Shaping a minibinder for a DUF3168 protein

The starting design is a 70-residue minibinder that lays a beta sheet and its loops against helices of a DUF3168 domain-containing protein from Nitratireductor sp. All structures and outcomes here come from computational prediction and may differ from real binding.

Target: MTAAIVLQKALHETLSSDLPLLGLLGAGKVFDEALPDTRPPYVVFAPVTSSDWSTATEAGEEHGIRIEAWSSRKGRLEVANIASVLRDAVLAIAEIEPPHHLVNLVHTTTTIARDDQSGYYRAIVQFRAVTEPR

Starting binder: MEYFTGFSDDHYIVGMAQINKNTMVMLVYDEDEDEYDLRLVKNGSVSEGSYDKEKAERKAGELIEELLSQ

The two are predicted to dock like this:
């Protein structure tokens, strides 16, 4: 499996088993792809993006991670809390499956806005990861 | 009870208590309904009931005591 696929698997497994996040979402509310009729709250991944991060002496990849949280509440408190909990869960990931090694994982941005089409609140939570082969 | 401490009026998550590796009790304020959701996360499943504040706090305490006695 590629580093991107292994990383996305680790993200999905982590968020699907995080007790605080389960309490906020309910079971079965972490998705690999947006589903048009999914009732909020839920979390959905964008596909992980990857680019070369090699040095002269070490192979490596850089990954962009985008995770969306959605809420049908009238205010933004639910989606803000989901975003905070999922961020903390992601940042707690220390390792991914061999032969890939997680070198670095950082939060870059969180943006919260009301989606005009649905009227729901959406949080976009973004991270940057660096991986290398072991 | 050490698992539910320090509620604040501006907190959406009113309290959390992790009972064991796979079990958590959570109390969440529903601002739309002005109710408190008592949620039990257990072995990957979530169940809930909604109550006014005083009843939700009492039921949370009873649930935690029951789970700790198992």
């Amino acid at each position: 499996m590629t580093a991107a696929i292994v990383l996305q698997k680790a993200l999905h497994e982590t968020l699907s088993s995080d007790l605080p996040l389960l309490g906020l979402l309910g079971a079965g509310k972490v998705f690999d792809e947006a589903l048009p009729d999914t009732r909020p709250p839920y979390v959905v991944f964008a596909p992980v993006t990857s680019s070369d991060w090699s040095t002269a002496t070490e192979a490596g990849e850089e990954h962009g991670i985008r995770i969306e949280a959605w809420s049908s509440r009238k205010g933004r408190l639910e989606v803000a809390n989901i975003a905070s909990v999922l961020r903390d869960a992601v940042l707690a990931i220390a390792e991914i499956e061999p032969p890939h090694h997680l070198v670095n994982l950082v939060h870059t941005t969180t943006t919260i806005a009301r989606d005009d089409q649905s009227g729901y609140y959406r949080a976009i939570v973004q991270f940057r990861a660096v991986t290398e082969p072991r | 009870m050490e698992y539910f401490t320090g509620f604040s009026d501006d907190h959406y998550i009113v309290g959390m208590a992790q009972i064991n590796k796979n079990t958590m009790v959570m109390l969440v304020y529903d601002e739309d309904e002005d109710e408190y959701d008592l949620r039990l996360v257990k072995n990957g499943s979530v169940s809930e009931g909604s109550y006014d504040k005083e009843k939700a706090e009492r039921k949370a305490g009873e649930l935690i005591e029951e789970l700790l006695s198992q």

The binder's M16, Q18, M24, M26, V41 and V46 cover the target's largely nonpolar stretch from L19 to G26, where binder R39 hydrogen-bonds to the backbone. Binder Y12 and I13 lie on target L24, with Y12 also reaching the helix bearing L77, while binder D30 and D32 meet the target's basic R73 and K74 loop. Each trial makes replacements in the binder and is compared with the incumbent, the best design so far.

Trial 1. True or false: with E2->K, the binder is predicted to bind less well than the incumbent.

Result: False; predicted binding is about the same, and the incumbent stays. Neither side chain at this loop position touches the target steadily, which may be why reversing the charge matters so little.

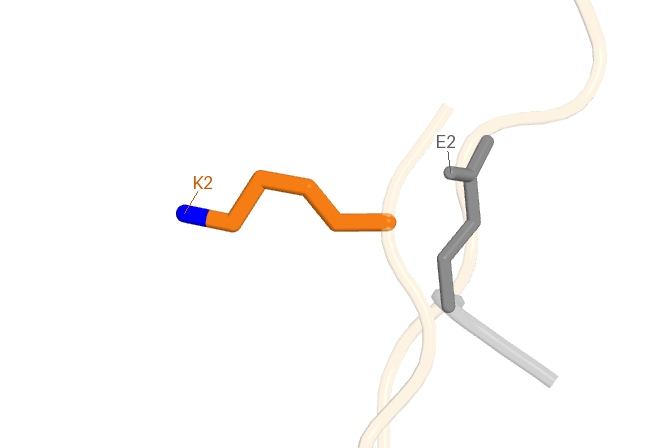
E2->K has no target residue close enough to draw; close-ups show old side chains gray, new ones orange and target residues blue. Dashes in these pictures mark polar contacts in a single prediction; some don't hold up in repeat predictions, and the text doesn't count them.

Trial 2. How does M24->F affect the predicted favourability of binding?

Result: It drops sharply, and the replacement is discarded. Methionine on the second strand rests against target L19 and P20, whereas the phenylalanine variant cannot be placed reliably. A rigid ring may not fit where a flexible chain does.

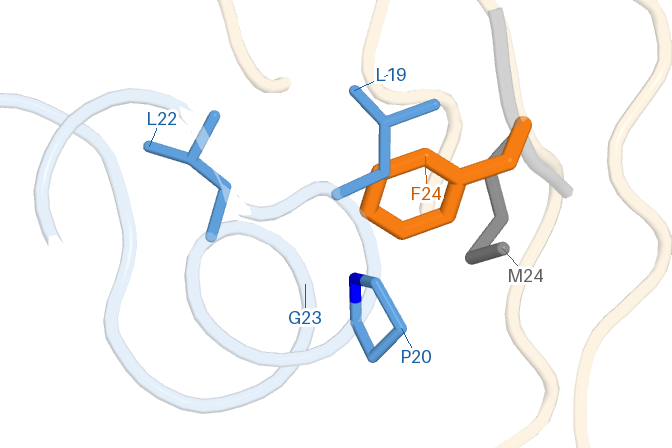
M24->F with target L19, P20, L22 and G23.

Trial 3. Could N22->M with G44->M boost predicted affinity?

Result: No, it falls steeply, and neither is kept. Binder N22 only grazes target L19, and binder G44 grazes target L22 and A27. With methionine in both loops, no dependable complex emerges. Such faint contacts do not explain the loss, and either replacement could be responsible.

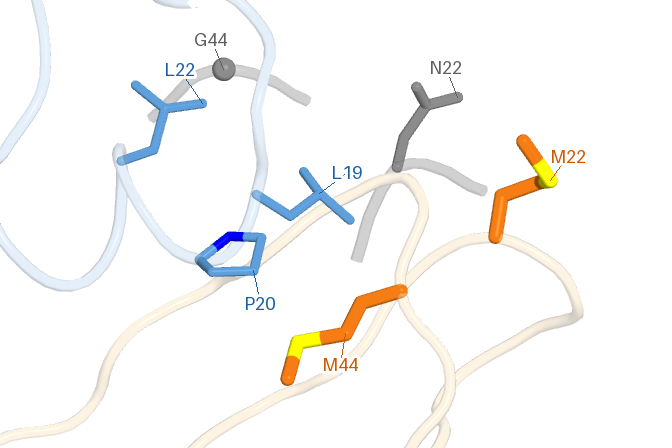
G44->M and N22->M with target L19, P20 and L22.

Trial 4. Is G44->P a predicted upgrade?

Result: No, a large downgrade, so glycine stays. Its light touch on target L22 and A27 gives way to an uncertain binding position. Glycine permits backbone angles that other residues resist, and this loop may need them.

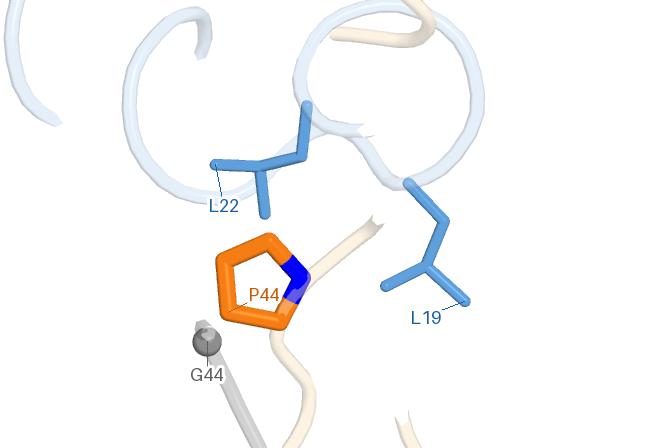
G44->P with target L19 and L22.

Trial 5. True or false: D32->M with V41->E weakens predicted binding.

Result: True, greatly, and both are dropped. Binder D32 lies against target R73 and K74, hydrogen-bonding to the K74 backbone, and binder V41 touches target L22. The variant finds no convincing placement. Removing an acid from a basic patch could hurt, as could putting one against a leucine.

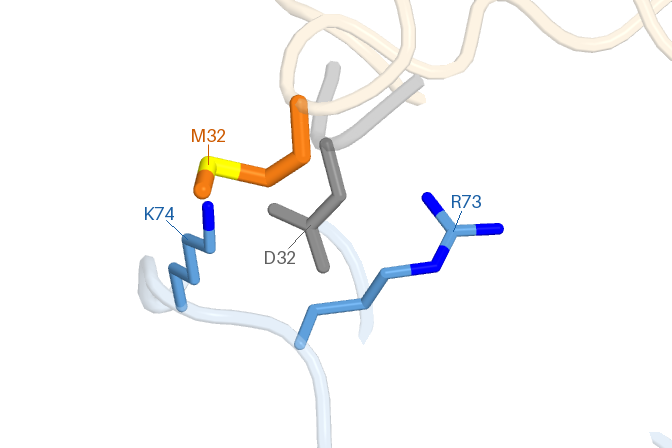
D32->M with target R73 and K74.

Trial 6. What does K21->N with M26->F do to the predicted favourability of binding?

Result: It goes far down, and the incumbent stands. Binder K21 only brushes target L19, but binder M26 sits centrally on target P20, G23 and L24. The variant's docking is unresolved. Crowding by the ring is plausible, though the paired replacement prevents assigning blame.

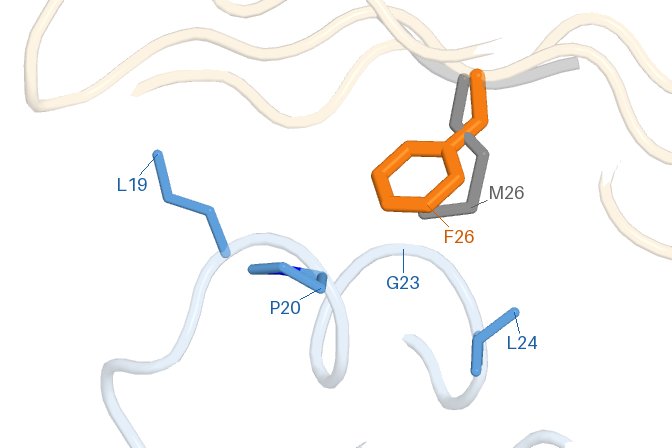
M26->F with target L19, P20, G23 and L24.

Trial 7. Could E31->D with D32->L strengthen predicted binding?

Result: No, it is much weaker, and both are discarded. Binder E31 skims target R73, G75 and L77, and no reliable arrangement survives the changes. Leucine cannot reproduce the side-chain hydrogen bonding of D32 at the target's K74 loop, but shortening E31 may contribute too.

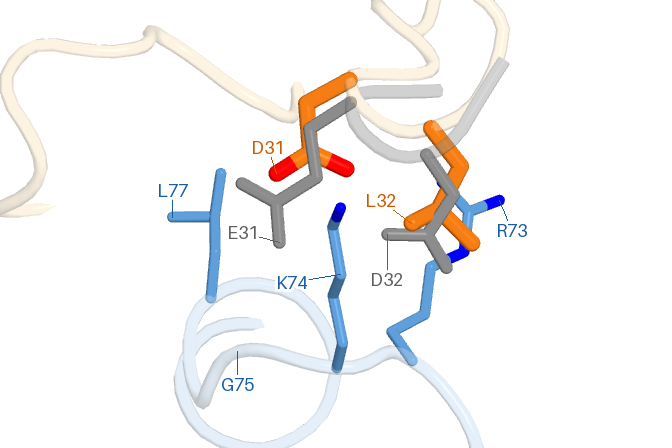
D32->L and E31->D with target R73, K74, G75 and L77.

Trial 8. Is M24->Y an upgrade in the prediction?

Result: No, a severe downgrade, so methionine remains. As with phenylalanine, its fit against target L19 and P20 gives way to an ill-defined complex. The shared aromatic bulk seems a likelier problem than tyrosine's hydroxyl.

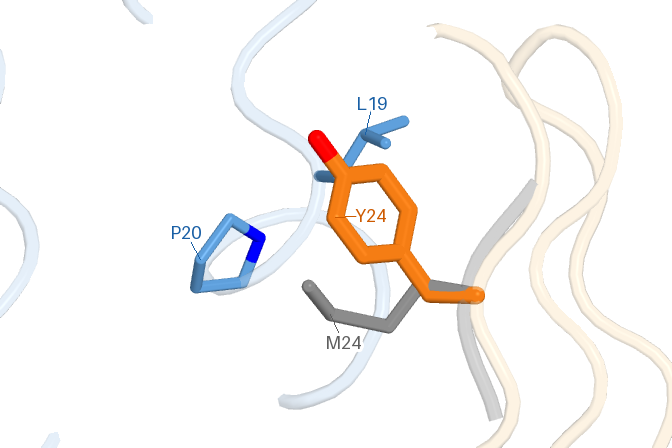
M24->Y with target L19 and P20.

Trial 9. True or false: with M16->R and R39->D, predicted binding falls below the incumbent's.

Result: True, far below, and neither is retained. Binder M16 touches target P20, while binder R39 hydrogen-bonds to the backbone of target G23 and L24. Aspartate would remove a like-charge approach to target R73 but cannot donate those bonds. The variant has no trustworthy placement, and the two effects remain entangled.

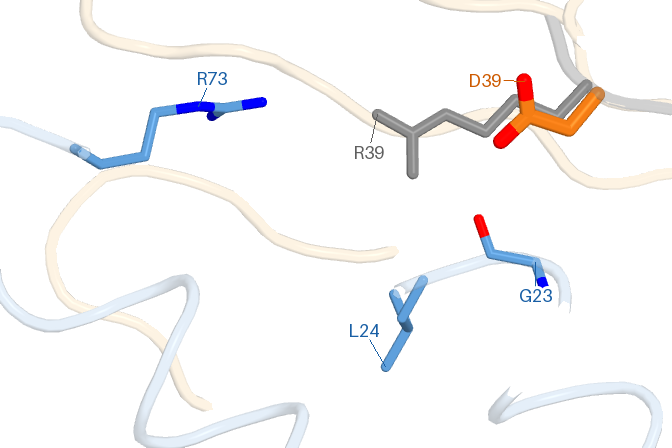
R39->D with target G23, L24 and R73.

Trial 10. How is the predicted favourability of binding affected by Y12->H?

Result: It goes down, and tyrosine stays. Tyrosine touches target L24, R73, L77, E78 and N81 and hydrogen-bonds to E78. Histidine retains only L77 and N81. Binder E31 gains contact with target L77, apparently too little to offset the smaller ring's lost reach.

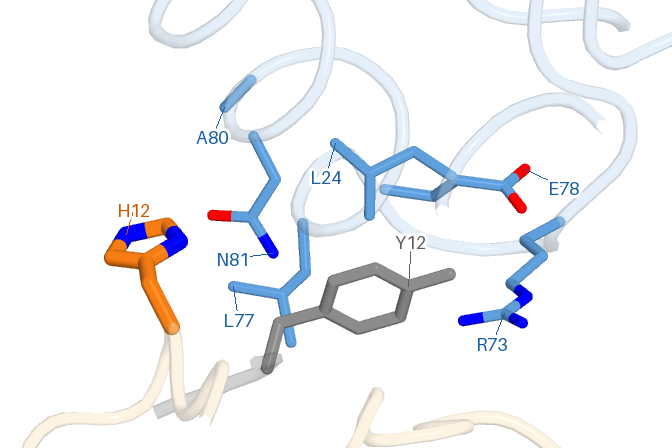
Y12->H with target L24, R73, L77, E78, A80 and N81.

Trial 11. Could I13->T with R39->Y raise predicted affinity?

Result: No, it drops heavily, and both are set aside. The variant settles nowhere with confidence. Threonine offers target L24 less nonpolar surface than isoleucine, and tyrosine is unlikely to mimic arginine's backbone bonds to target G23 and L24. Either could matter.

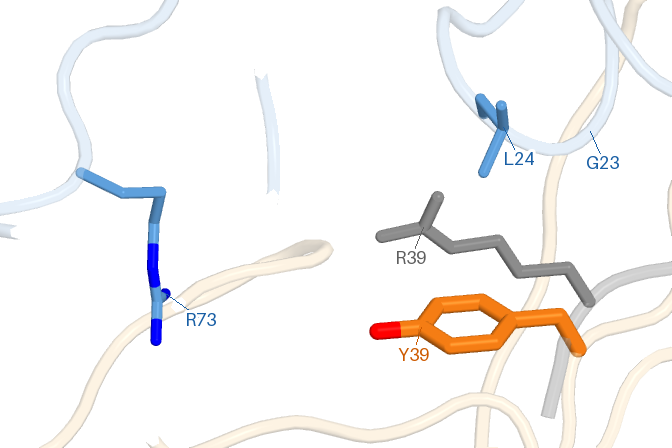
R39->Y with target G23, L24 and R73.

Trial 12. Is I13->R a predicted upgrade?

Result: Yes, and it becomes the incumbent. Isoleucine's contact with target L24 disappears, and arginine merely grazes target L77. Elsewhere, binder V14 gains target N81, binder V28 gains target L24, and binder Y29 gains target L77, while binder Y12 lets go of target E78. The benefit seems to come from a resettled interface more than from arginine's own contacts.

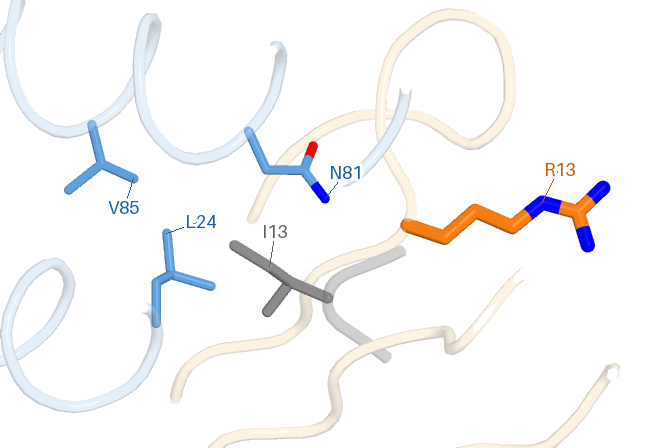
I13->R with target L24, N81 and V85.

Trial 13. True or false: F7->K with G44->F leaves the binder with weaker predicted binding.

Result: True, much weaker, so neither carries forward. Binder F7 has no steady target contact, binder G44 only skims target L22 and A27, and the variant's position is uncertain. The loss fits a need for glycine at 44, although replacing F7 might also disturb the binder's fold.

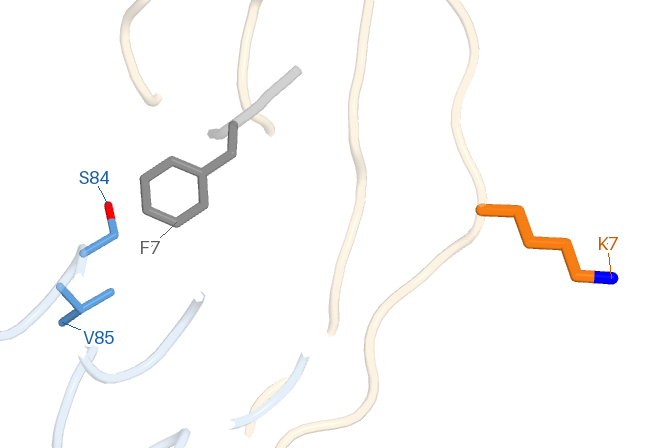
F7->K with target S84 and V85.

Trial 14. How does the predicted favourability of binding respond to V14->P?

Result: It goes up, and proline joins R13 in the incumbent. Both valine and proline lie against target N81, so contacts do not explain the gain. Proline restricts the backbone and may hold this loop in a shape suited to the target helix.

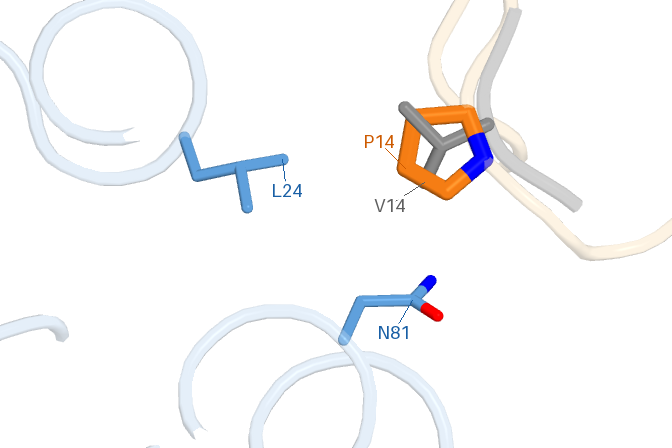
V14->P with target L24 and N81.

Trial 15. Could E2->K with M16->E boost predicted affinity?

Result: Yes, it rises, and both enter the incumbent. Binder K2 makes no steady contact, and binder E16 touches target P20 as methionine did. The binder's H11 gains a backbone hydrogen bond to target N81, its Y12 reaches target A80, and its R13 nears the like-charged target R87. Meanwhile binder Q18, R39 and V46 lose their links to target L19, L24 and G26, respectively. The earlier neutrality of E2->K points toward M16->E, but that replacement is not tested alone.

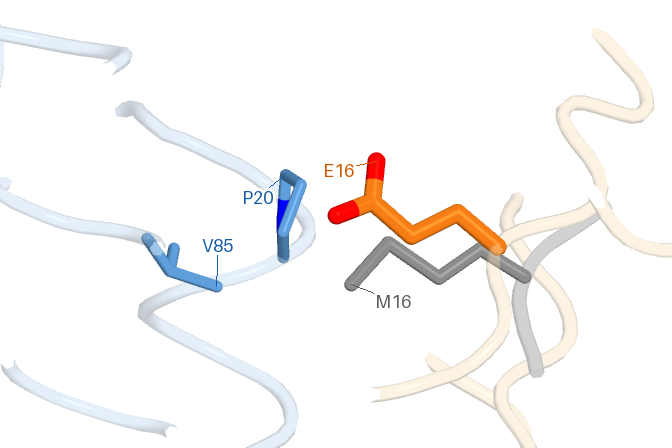
M16->E with target P20 and V85.

Trial 16. Is E31->L expected to be an upgrade?

Result: No, a major downgrade, and glutamate is kept. In the incumbent, binder E31 lies on target G75 and L77 and hydrogen-bonds to the backbone of R76 and L77. Leucine makes no steady contact, and the binder's H11 and Y12 lose their links to target N81 and A80. An acid probably suits the exposed backbone amides at the start of this helix.

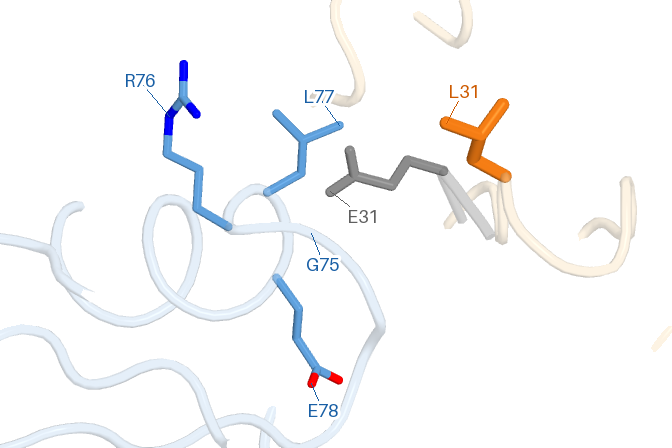
E31->L with target G75, R76, L77 and E78.

Trial 17. True or false: with D32->S, the binder is predicted to hold the target less well.

Result: True, far less well, so aspartate stays. Serine loses the contacts with target R73 and K74, including the backbone hydrogen bond. Binder R39 regains its bond to target L24, but binder E31 and H11 lose theirs to target R76 and N81. Like methionine and leucine, serine lacks the carboxylate that appears to anchor this loop.

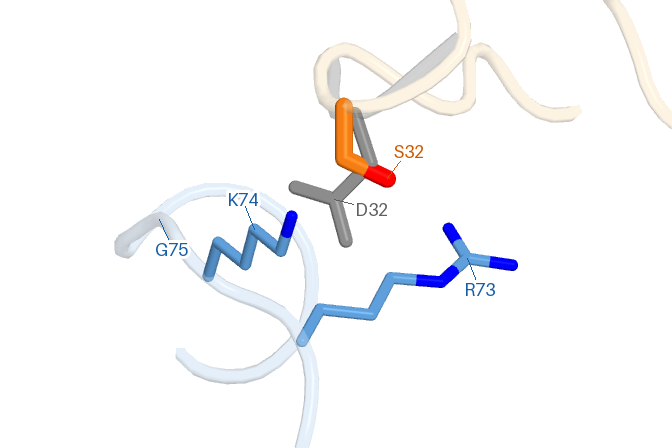
D32->S with target R73, K74 and G75.

Trial 18. How does R13->V with Q18->E affect the predicted favourability of binding?

Result: It falls sharply, and both are rejected. In the incumbent, binder R13 lies on target S84 and forms a salt bridge with D88, whereas valine just brushes target L24. Binder E18 meets target L19 more fully than glutamine does, and binder R39 and V46 recover earlier contacts. However, binder H11, Y12 and P14 lose their links to target N81, A80 and L24, respectively. Losing arginine plausibly loosens this loop, though Q18->E may share responsibility.

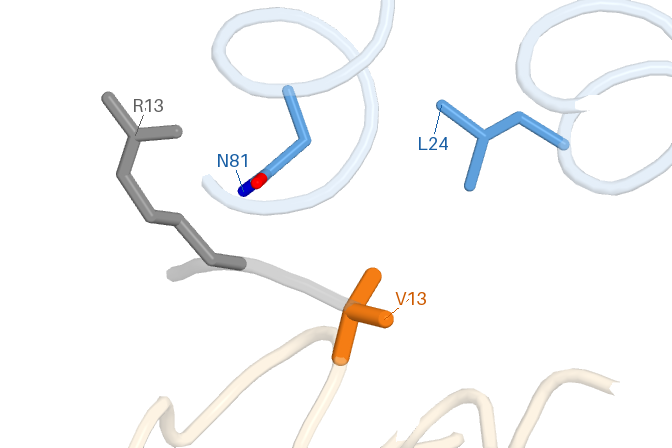
R13->V with target L24 and N81.

The best design comes from trial 15 and carries E2->K, I13->R, V14->P and M16->E. It is predicted to bind far better than the start, with a confidently modelled interface.

Final binder: MKYFTGFSDDHYRPGEAQINKNTMVMLVYDEDEDEYDLRLVKNGSVSEGSYDKEKAERKAGELIEELLSQ

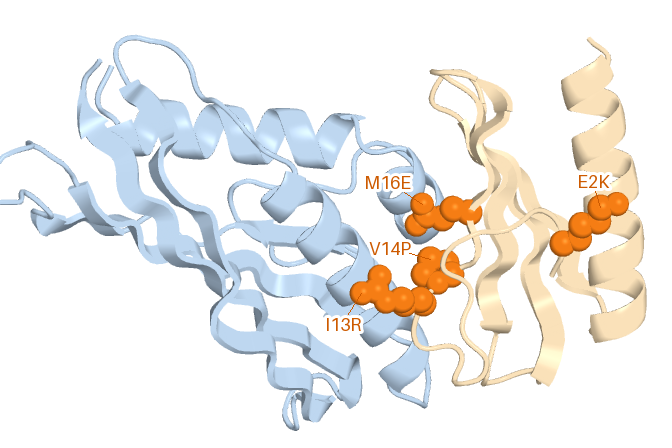
The final complex, with the target pale blue, the binder pale orange and side chains that differ from the start as orange spheres.

Against the target's L19 to L24 stretch, the predictions favor flexible methionines at binder positions 24 and 26, supported by valines at 28, 41 and 46. Binder R39 supplies a backbone hydrogen bond there, and E16 is accommodated beside target P20. At the target's R73 to L77 segment they favor acids: binder D30 for a salt bridge, and E31 and D32 for backbone hydrogen bonds. Along the target helix from L77 to D88, they favor tyrosine at binder position 12, arginine at 13 and proline at 14.

The predictions argue against aromatic rings at binder position 24, histidine at 12, uncharged residues at 31 or 32, and replacing G44. Changes to binder M26, R39 and V41 also deserve caution, though the evidence there comes only from paired replacements.